Mutating a nanobody against a Chitinophaga DUF2185 protein

The target is a DUF2185 domain-containing protein from Chitinophaga.

Target sequence: MNSFNDPLNTAVFTTRFVIKDGELIHHVFHHEDDGAWEFTGATQAQDDKDYMVVALEEIIMRDATVMELSDLPLGEGAYRPSKDAPWQRFELENH

Starting nanobody, numbered sequentially along the chain: QVQLVESGGGLVQAGGSLRLSCAASRRFLIIGDMAWFRQAPGKEREFVAKIGGSDDSTTYGDSVKGRFTISRDKGKNTVYLQMDSLKPEDTAVYYCAAAVRLYADGSPDDYDYWGQGTQVTVSS

Structure prediction before any mutation:
Amino acid sequence: MNSFNDPLNTAVFTTRFVIKDGELIHHVFHHEDDGAWEFTGATQAQDDKDYMVVALEEIIMRDATVMELSDLPLGEGAYRPSKDAPWQRFELENH
Amino acid sequence: QVQLVESGGGLVQAGGSLRLSCAASRRFLIIGDMAWFRQAPGKEREFVAKIGGSDDSTTYGDSVKGRFTISRDKGKNTVYLQMDSLKPEDTAVYYCAAAVRLYADGSPDDYDYWGQGTQVTVSS
């Protein structure tokens, strides 16, 4: 019931800080303007080389709590301040 | 609109070259695996080339290997097929396809989004 409708191999954006450095994912975006999912940690990307494209499954295997956000609509994001905090949803300002 | 639009087809002499373009209306269409397929009259749709979403790795069908090159321009949301040393056997409608996923095979079933196709005709 709390699974993504997207296939597990859906291409999504993340950062090398999440993938290579193991940072906690604490922001999730479902961008309306380009349709993409994005999962980021505390370290902000400073240029294009900091971004990575991975399978959605890789994100889920690293942090299953993102499954709680499987119904996050286009144009919304989610944030948590720490590992133990609940996800807090918000509307993206591209509108 | 969510669309893939091919362009660059036409009539060309054998031995010539063409470059096909596939414009994606949204970025999510182009960040995963993208492919070109072709279909000649009376034949099944044939895999031509794939470019991988995560690493831009390329795979080619045996009949076009060494003559065709697939590439992607993320800034323009466009995938290209450079076709060199064209033969009459390359005559077909060429289709751009997007998986919006990683690790797609050469099967048409792996691709959820398709363009309407562009005709390529190679005369002898």
């Amino acid at each position: 019931m709390n699974s993504f409708n997207d296939p597990l191999n859906t291409a999504v954006f993340t950062t090398r800080f999440v993938i290579k450095d193991g940072e906690l994912i604490h922001h999730v975006f479902h961008h309306e303007d380009d349709g993409a999912w994005e999962f980021t940690g505390a370290t902000q990307a400073q240029d294009d080389k900091d971004y990575m494209v991975v399978a959605l499954e890789e994100i889920i295997m690293r942090d299953a709590t993102v499954m709680e956000l499987s119904d996050l609509p286009l144009g919304e994001g989610a944030y948590r301040p720490s590992k133990d905090a609940p996800w807090q949803r918000f509307e993206l300002e591209n509108h | 609109q969510v669309q893939l639009v091919e362009s660059g087809g036409g009539l060309v002499q054998a031995g010539g070259s063409l470059r096909l373009s596939c414009a994606a209306s949204r970025r999510f269409l182009i960040i995963g695996d993208m492919a070109w397929f072709r279909q000649a009259p009376g034949k099944e749709r044939e895999f031509v080339a794939k470019i991988g979403g995560s690493d831009d790795s390329t795979t080619y069908g045996d009949s076009v290997k060494g003559r065709f090159t697939i590439s992607r321009d993320k800034g323009k949301n466009t995938v290209y097929l450079q076709m060199d040393s064209l033969k009459p056997e390359d005559t077909a409608v060429y289709y751009c396809a997007a998986a919006v996923r990683l690790y797609a095979d050469g099967s048409p079933d792996d691709y959820d989004y398709w363009g309407q196709g562009t005709q390529v005709t190679v005369s002898s």

All structures and outcomes here are computed predictions, and none has been checked by experiment.

1. Once A104I is made, the binder is predicted to grip the target more tightly than the starting nanobody does. In CDR3, A104 has no lasting contact, whereas I104 grazes target N9. The larger nonpolar side chain may help seat the loop, although so light a touch explains little. This design becomes the template, the best so far, on which further mutations are made.

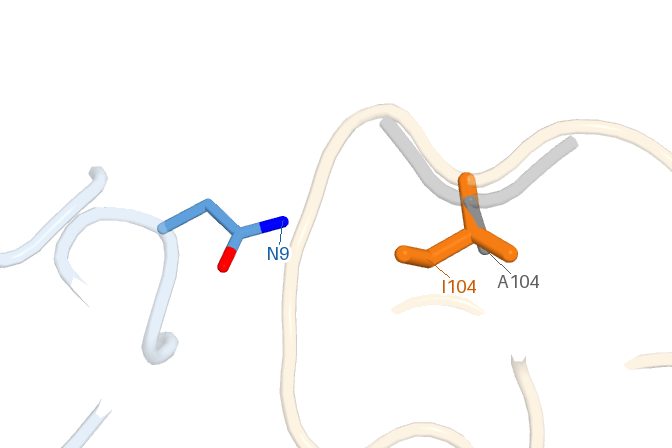
A104I beside target N9, with the old side chain gray, the new one orange and the target blue. Each close-up shows one of several predicted models, with close polar atoms joined by dashes; the description keeps to bonds found in a majority of the models.

2. Predicted binding by the Y103V variant falls far behind that of the template. Y103 in CDR3 only brushes target A55, yet with valine the binder cannot be placed reliably. That contact hardly accounts for the loss, so the aromatic ring may instead support the loop's shape. Y103 stays.

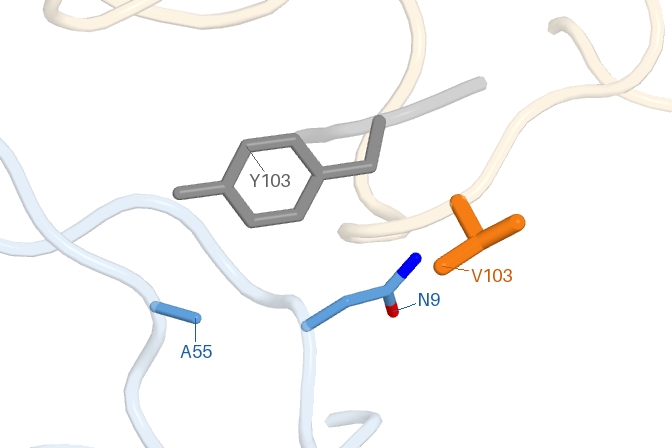
Y103V laid onto the template's pose, with target N9 and A55.

3. The model's output for S54R with L102Q is severely impaired binding. In the template, CDR2 residue S54 skims target V53. CDR3 residue L102 hydrogen-bonds through its backbone to target N9 and rests against target A11, V53, V54 and A55. The variant has no dependable bound structure. A polar amide probably suits that nonpolar patch poorly, though the arginine may contribute. Neither mutation is kept.

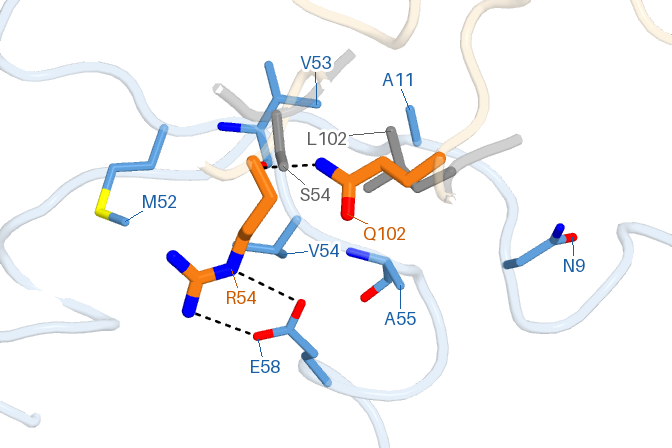
L102Q and S54R, with target N9, A11, M52, V53, V54, A55 and E58.

4. With I31W and L102I, the binder is expected to hold the target more loosely than the template does. In CDR1, I31 contacts target A11 and F13; W31 keeps F13 but trades A11 for target D48, Y51 and V53. I102 preserves leucine's contacts except target V53. Binder S54 and Y103 gain hydrogen bonds, while binder R27 stops packing against target D34. A wider footprint need not be a better fit, and both mutations are dropped.

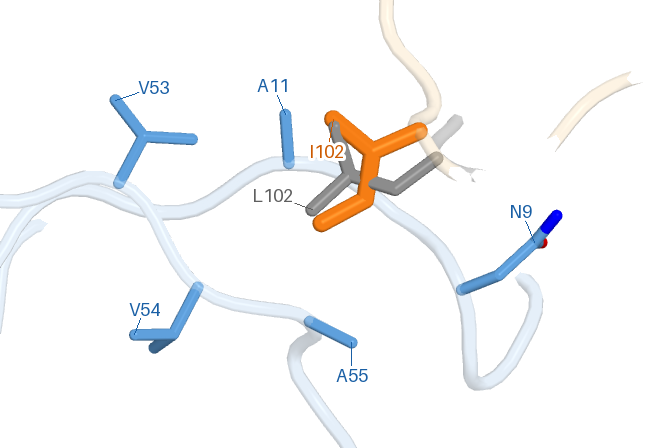
L102I, with target N9, A11, V53, V54 and A55.

5. Modelled binding by the F28H and V100K variant surpasses that of the template. In CDR1, F28 shares a backbone hydrogen bond with target D34 and lies against target G35; H28 merely grazes D34. In CDR3, K100 retains valine's backbone bond to target A11. The binder shifts: its R27 leaves target F13 and D34, breaking a salt bridge, while its I30 settles onto target V12, F13 and A36. This new nonpolar packing may outweigh the losses, though neither mutation can be credited alone. Both enter the template.

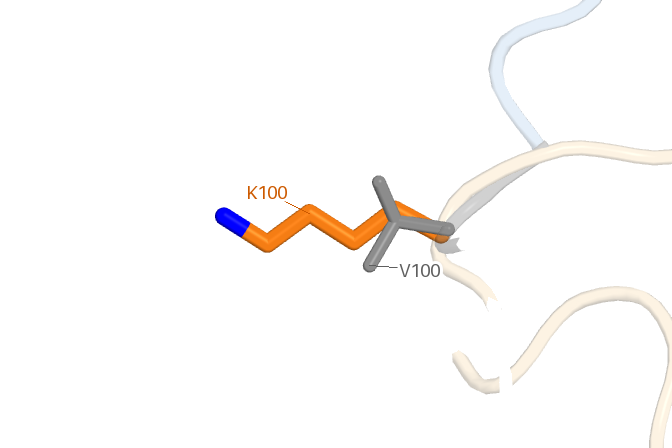
V100K, with no target residue near enough to draw.

6. For L102N, the model reports greatly weakened binding. Leucine's contacts with target N9, A11 and V53 through A55 give way to an uncertain placement. Asparagine is close to leucine in size but polar, which suggests that this patch needs a hydrocarbon side chain to cover it. L102 stays.

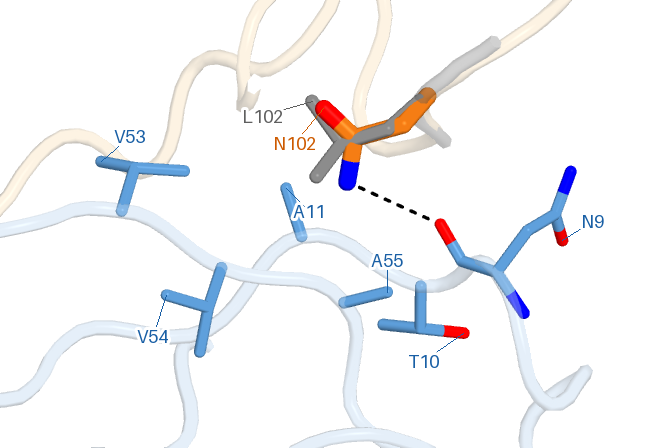
L102N, with target N9, T10, A11, V53, V54 and A55.

7. Once R101E and L102E are made, the predicted grip is far looser than the template's. R101 in CDR3 normally lies along target P7 and N9, but this variant finds no convincing position. Burying a carboxylate in leucine's nonpolar site is probably costly, and the charge reversal at 101 cannot be judged separately. Both are discarded.

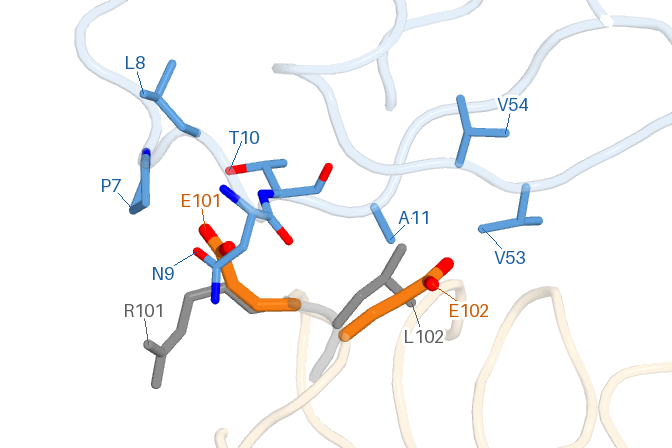
L102E and R101E laid onto the template's pose, with target P7 through A11, V53 and V54.

8. Computed binding by the R101K variant resembles that of the template. Lysine lies against target P7 and N9 just as arginine does. Both offer a long aliphatic stem and a positive tip, so arginine's guanidinium group seems dispensable. The template keeps R101.

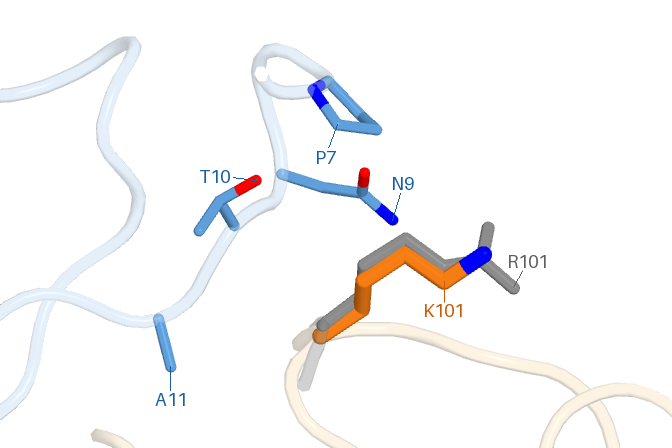
R101K, with target P7, N9, T10 and A11.

9. The model's output for I104D is much poorer binding. Aspartate loses the light touch on target N9, and over in CDR1, I30 comes away from target V12, F13 and A36. Since isoleucine outperforms both alanine and aspartate, nonpolar bulk here may influence how the whole binder sits. I104 stays.

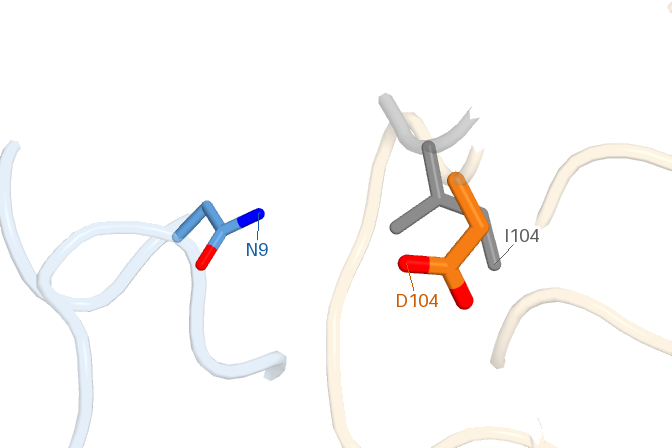
I104D beside target N9.

10. With R27G and L102H, the binder is expected to hold on far more weakly than the template. R27 has no stable target contact in the template, whereas L102 covers the patch around target A11 and V54. No reliable complex emerges. The polar histidine ring is the likelier cause, although glycine could also loosen CDR1. Neither is adopted.

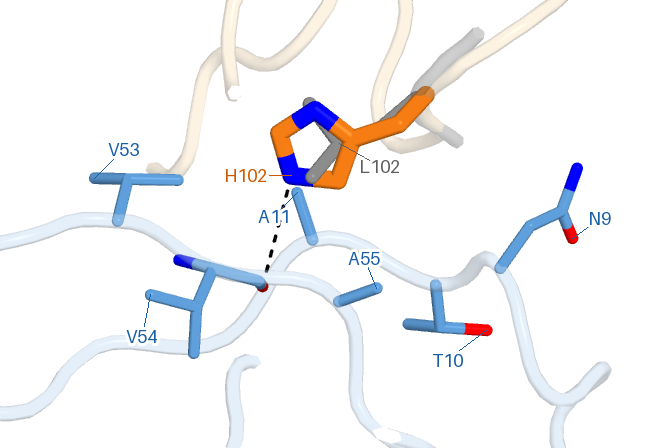
L102H, with target N9, T10, A11, V53, V54 and A55.

11. Predicted binding by the I30L and S54I variant trails the template's by a wide margin. L30 keeps isoleucine's contacts with target A11, V12, F13 and A36 and adds V53, while binder R26 gains a salt bridge to target D33. I54 presses on target V54, which serine only brushed, and binder L102 loses target V53 and V54. The bulkier CDR2 residue may be displacing that leucine. The template is unchanged.

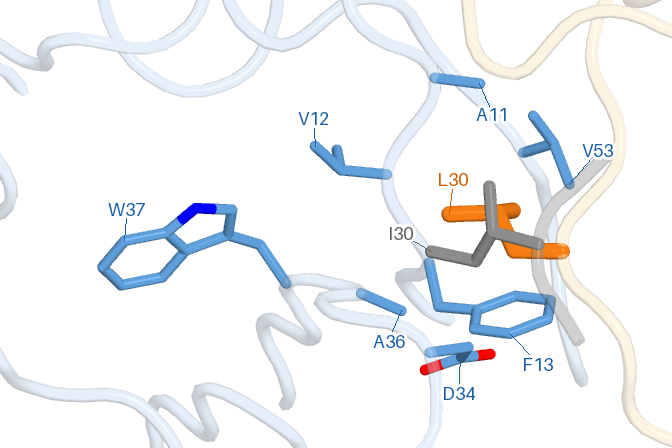
I30L in the double mutant, with target A11, V12, F13, D34, A36, W37 and V53.

12. For I30L alone, the model reports essentially unaltered binding. L30 holds target A11 and A36 but lets go of V12 and F13. Either aliphatic side chain seems acceptable, which points to S54I, alone or in combination, as the problem in design 11. I30 stays.

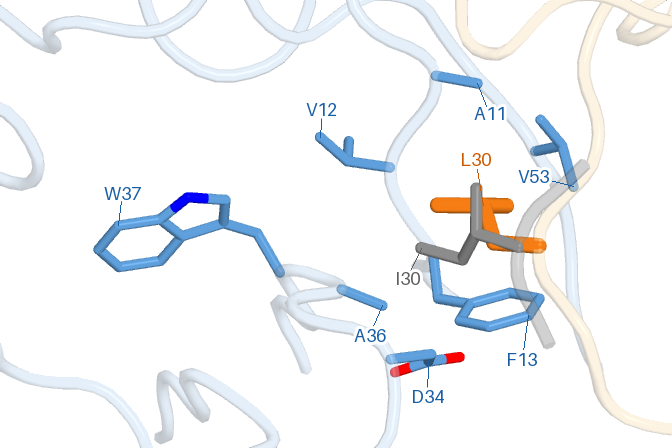
I30L alone, with target A11, V12, F13, D34, A36, W37 and V53.

13. Once G32E and R101S are made, the binder is predicted to grip much more loosely than the template. G32 in CDR1 just reaches target A11, and binder R101 rests on target P7 and N9; the variant's placement is unresolved. Glutamate may crowd the interface, or serine may be too short to replace arginine's stem. Both are dropped.

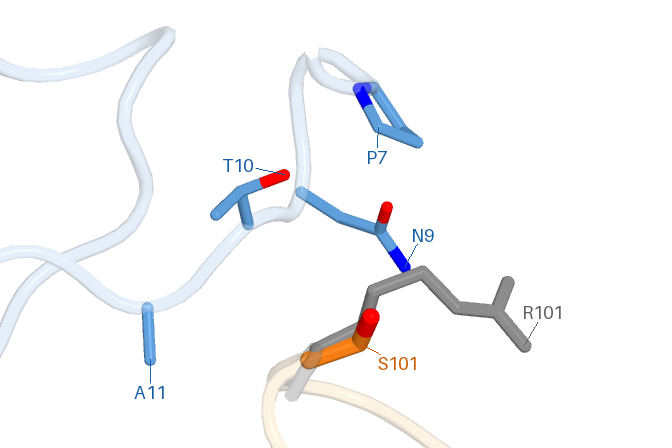
R101S, with target P7, N9, T10 and A11.

14. Modelled binding by the K100E variant roughly matches the template's. The backbone hydrogen bond to target A11 survives the charge reversal, suggesting that the main chain matters most here. CDR1 rearranges: I30 leaves target V12, F13 and A36, R27 meets target F13, and R26 and H28 hydrogen-bond to the target backbone at D34 and A11, respectively. These changes may cancel out. K100 stays.

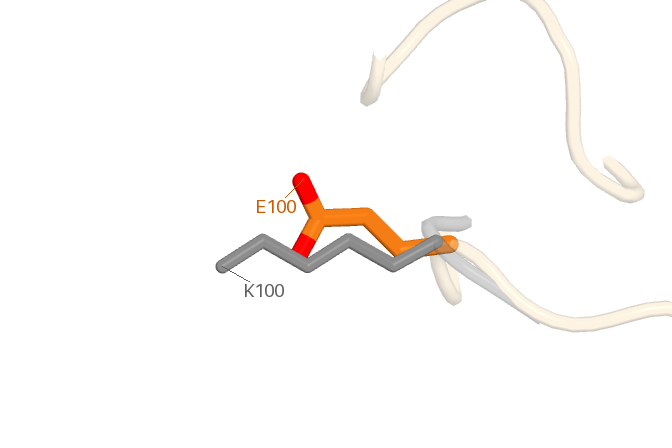
K100E, with no target residue close enough to show.

15. The model's output for L29F with G32N is sharply impaired binding. In the template's CDR1, L29 leans on target D34 and G32 skims target A11. With both enlarged, the binder has no trustworthy docked position. Crowding is plausible at either site, and neither mutation is retained.

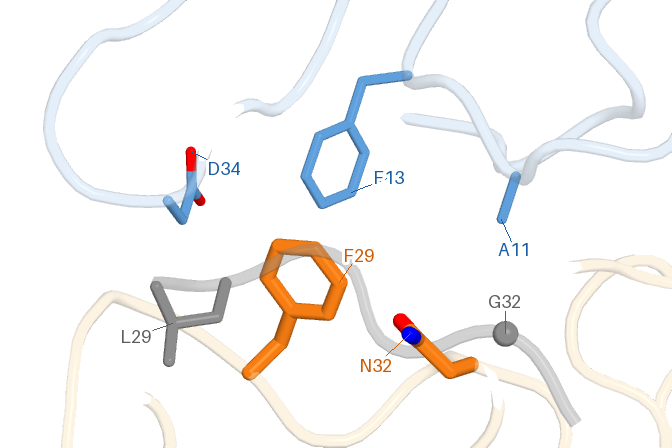
L29F and G32N laid onto the template's pose, with target A11, F13 and D34.

16. With I30S, the expected grip is looser than the template's. Small, polar serine keeps none of isoleucine's packing against target A11, V12, F13 and A36. Binder I31 moves onto A11 and F13, and binder H28 onto target D34, apparently without making up for the lost nonpolar cover. I30 stays.

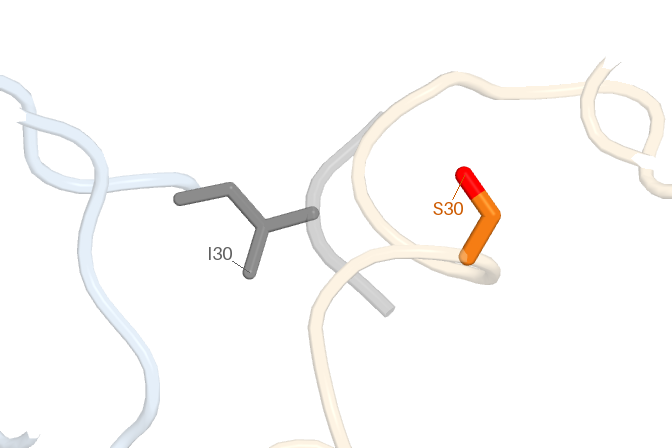
I30S with the template laid onto the new pose and no target residue near enough to draw.

17. Computed binding by the R27Q and G53L variant exceeds that of the template. Position 27 has no lasting target contact before or after, and in CDR2, L53 gives up glycine's faint touch on target V53. Elsewhere, framework K76 gains a salt bridge to target D48, while binder L102 loses target V53. The mutated residues' own contacts do not explain the gain, which may come from a small change in how the binder sits. Both mutations join the template.

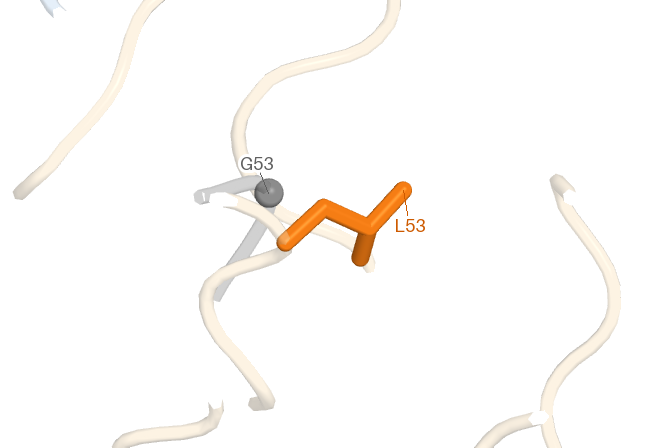
G53L, with no target residue in drawing range.

18. For K100L with L102M, the model reports far weaker binding. The template's backbone bonds from these positions to target A11 and N9 give way to a complex that cannot be modelled with confidence. Methionine is nonpolar, so leucine's branched shape may matter too, but K100L could equally be responsible. Neither is kept.

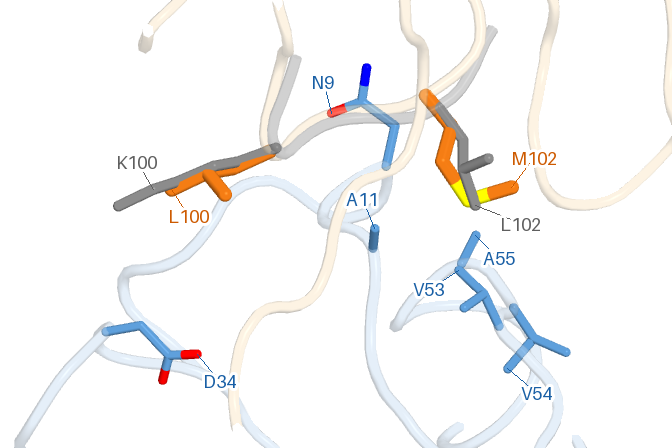
L102M and K100L, with target N9, A11, D34, V53, V54 and A55.

19. Once G32N is made, the binder is predicted to grip far more loosely than the template. G32 lightly touches target A11 and V53, and asparagine alone is enough to leave the placement uncertain. This position may lack room for a side chain or need glycine's backbone flexibility, either of which also fits designs 13 and 15. G32 stays.

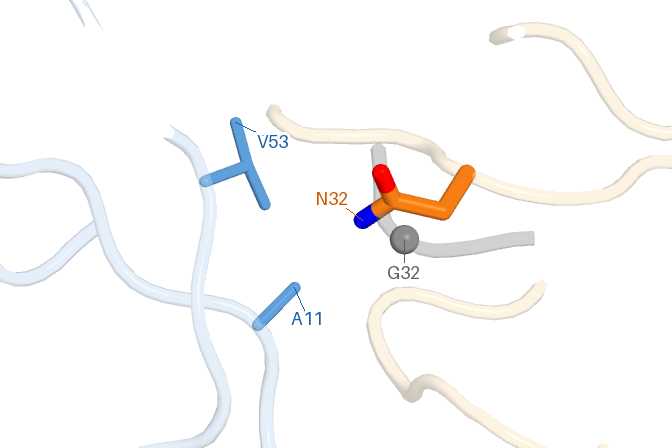
G32N, with target A11 and V53.

The best design overall is design 17, carrying R27Q, F28H, G53L, V100K and A104I. It is predicted to bind far better than the starting nanobody, and its interface is modelled with confidence.

Final sequence: QVQLVESGGGLVQAGGSLRLSCAASRQHLIIGDMAWFRQAPGKEREFVAKIGLSDDSTTYGDSVKGRFTISRDKGKNTVYLQMDSLKPEDTAVYYCAAAKRLYIDGSPDDYDYWGQGTQVTVSS

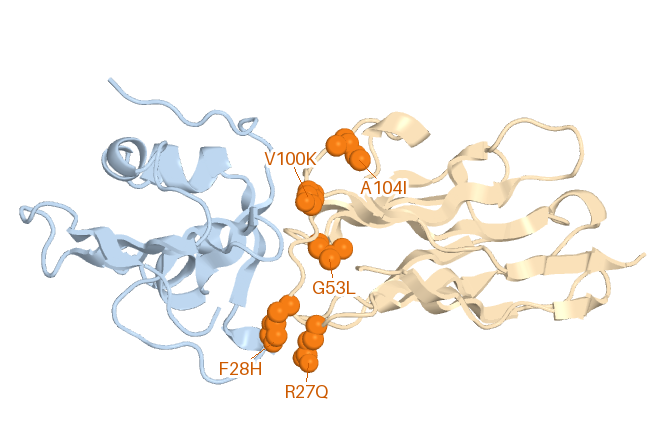
The final complex, with the target pale blue, the binder pale orange and side chains that differ from the start as orange spheres.

The predictions favor a binder whose CDR3 backbone pairs with target A11 and N9 through positions 100 and 102. Position 100 accepts either charge, and 101 can use arginine or lysine against target P7 and N9. Leucine is preferred at 102, covering target A11, V54 and A55. In CDR1, isoleucine or leucine at 30 suits the nonpolar surface around target A11, F13 and A36. The final model adds salt bridges from binder R26 and K76 to target D33 and D48, respectively.

The predictions also favor Y103 and I104 in the binder despite their slight contacts, along with H28 plus K100 and Q27 plus L53, whose benefits appear only as pairs. They argue against polar replacements for binder L102, serine at 30, aspartate at 104 and replacing G32. Larger residues at binder position 54 also look unfavorable, although they are tested only alongside other mutations.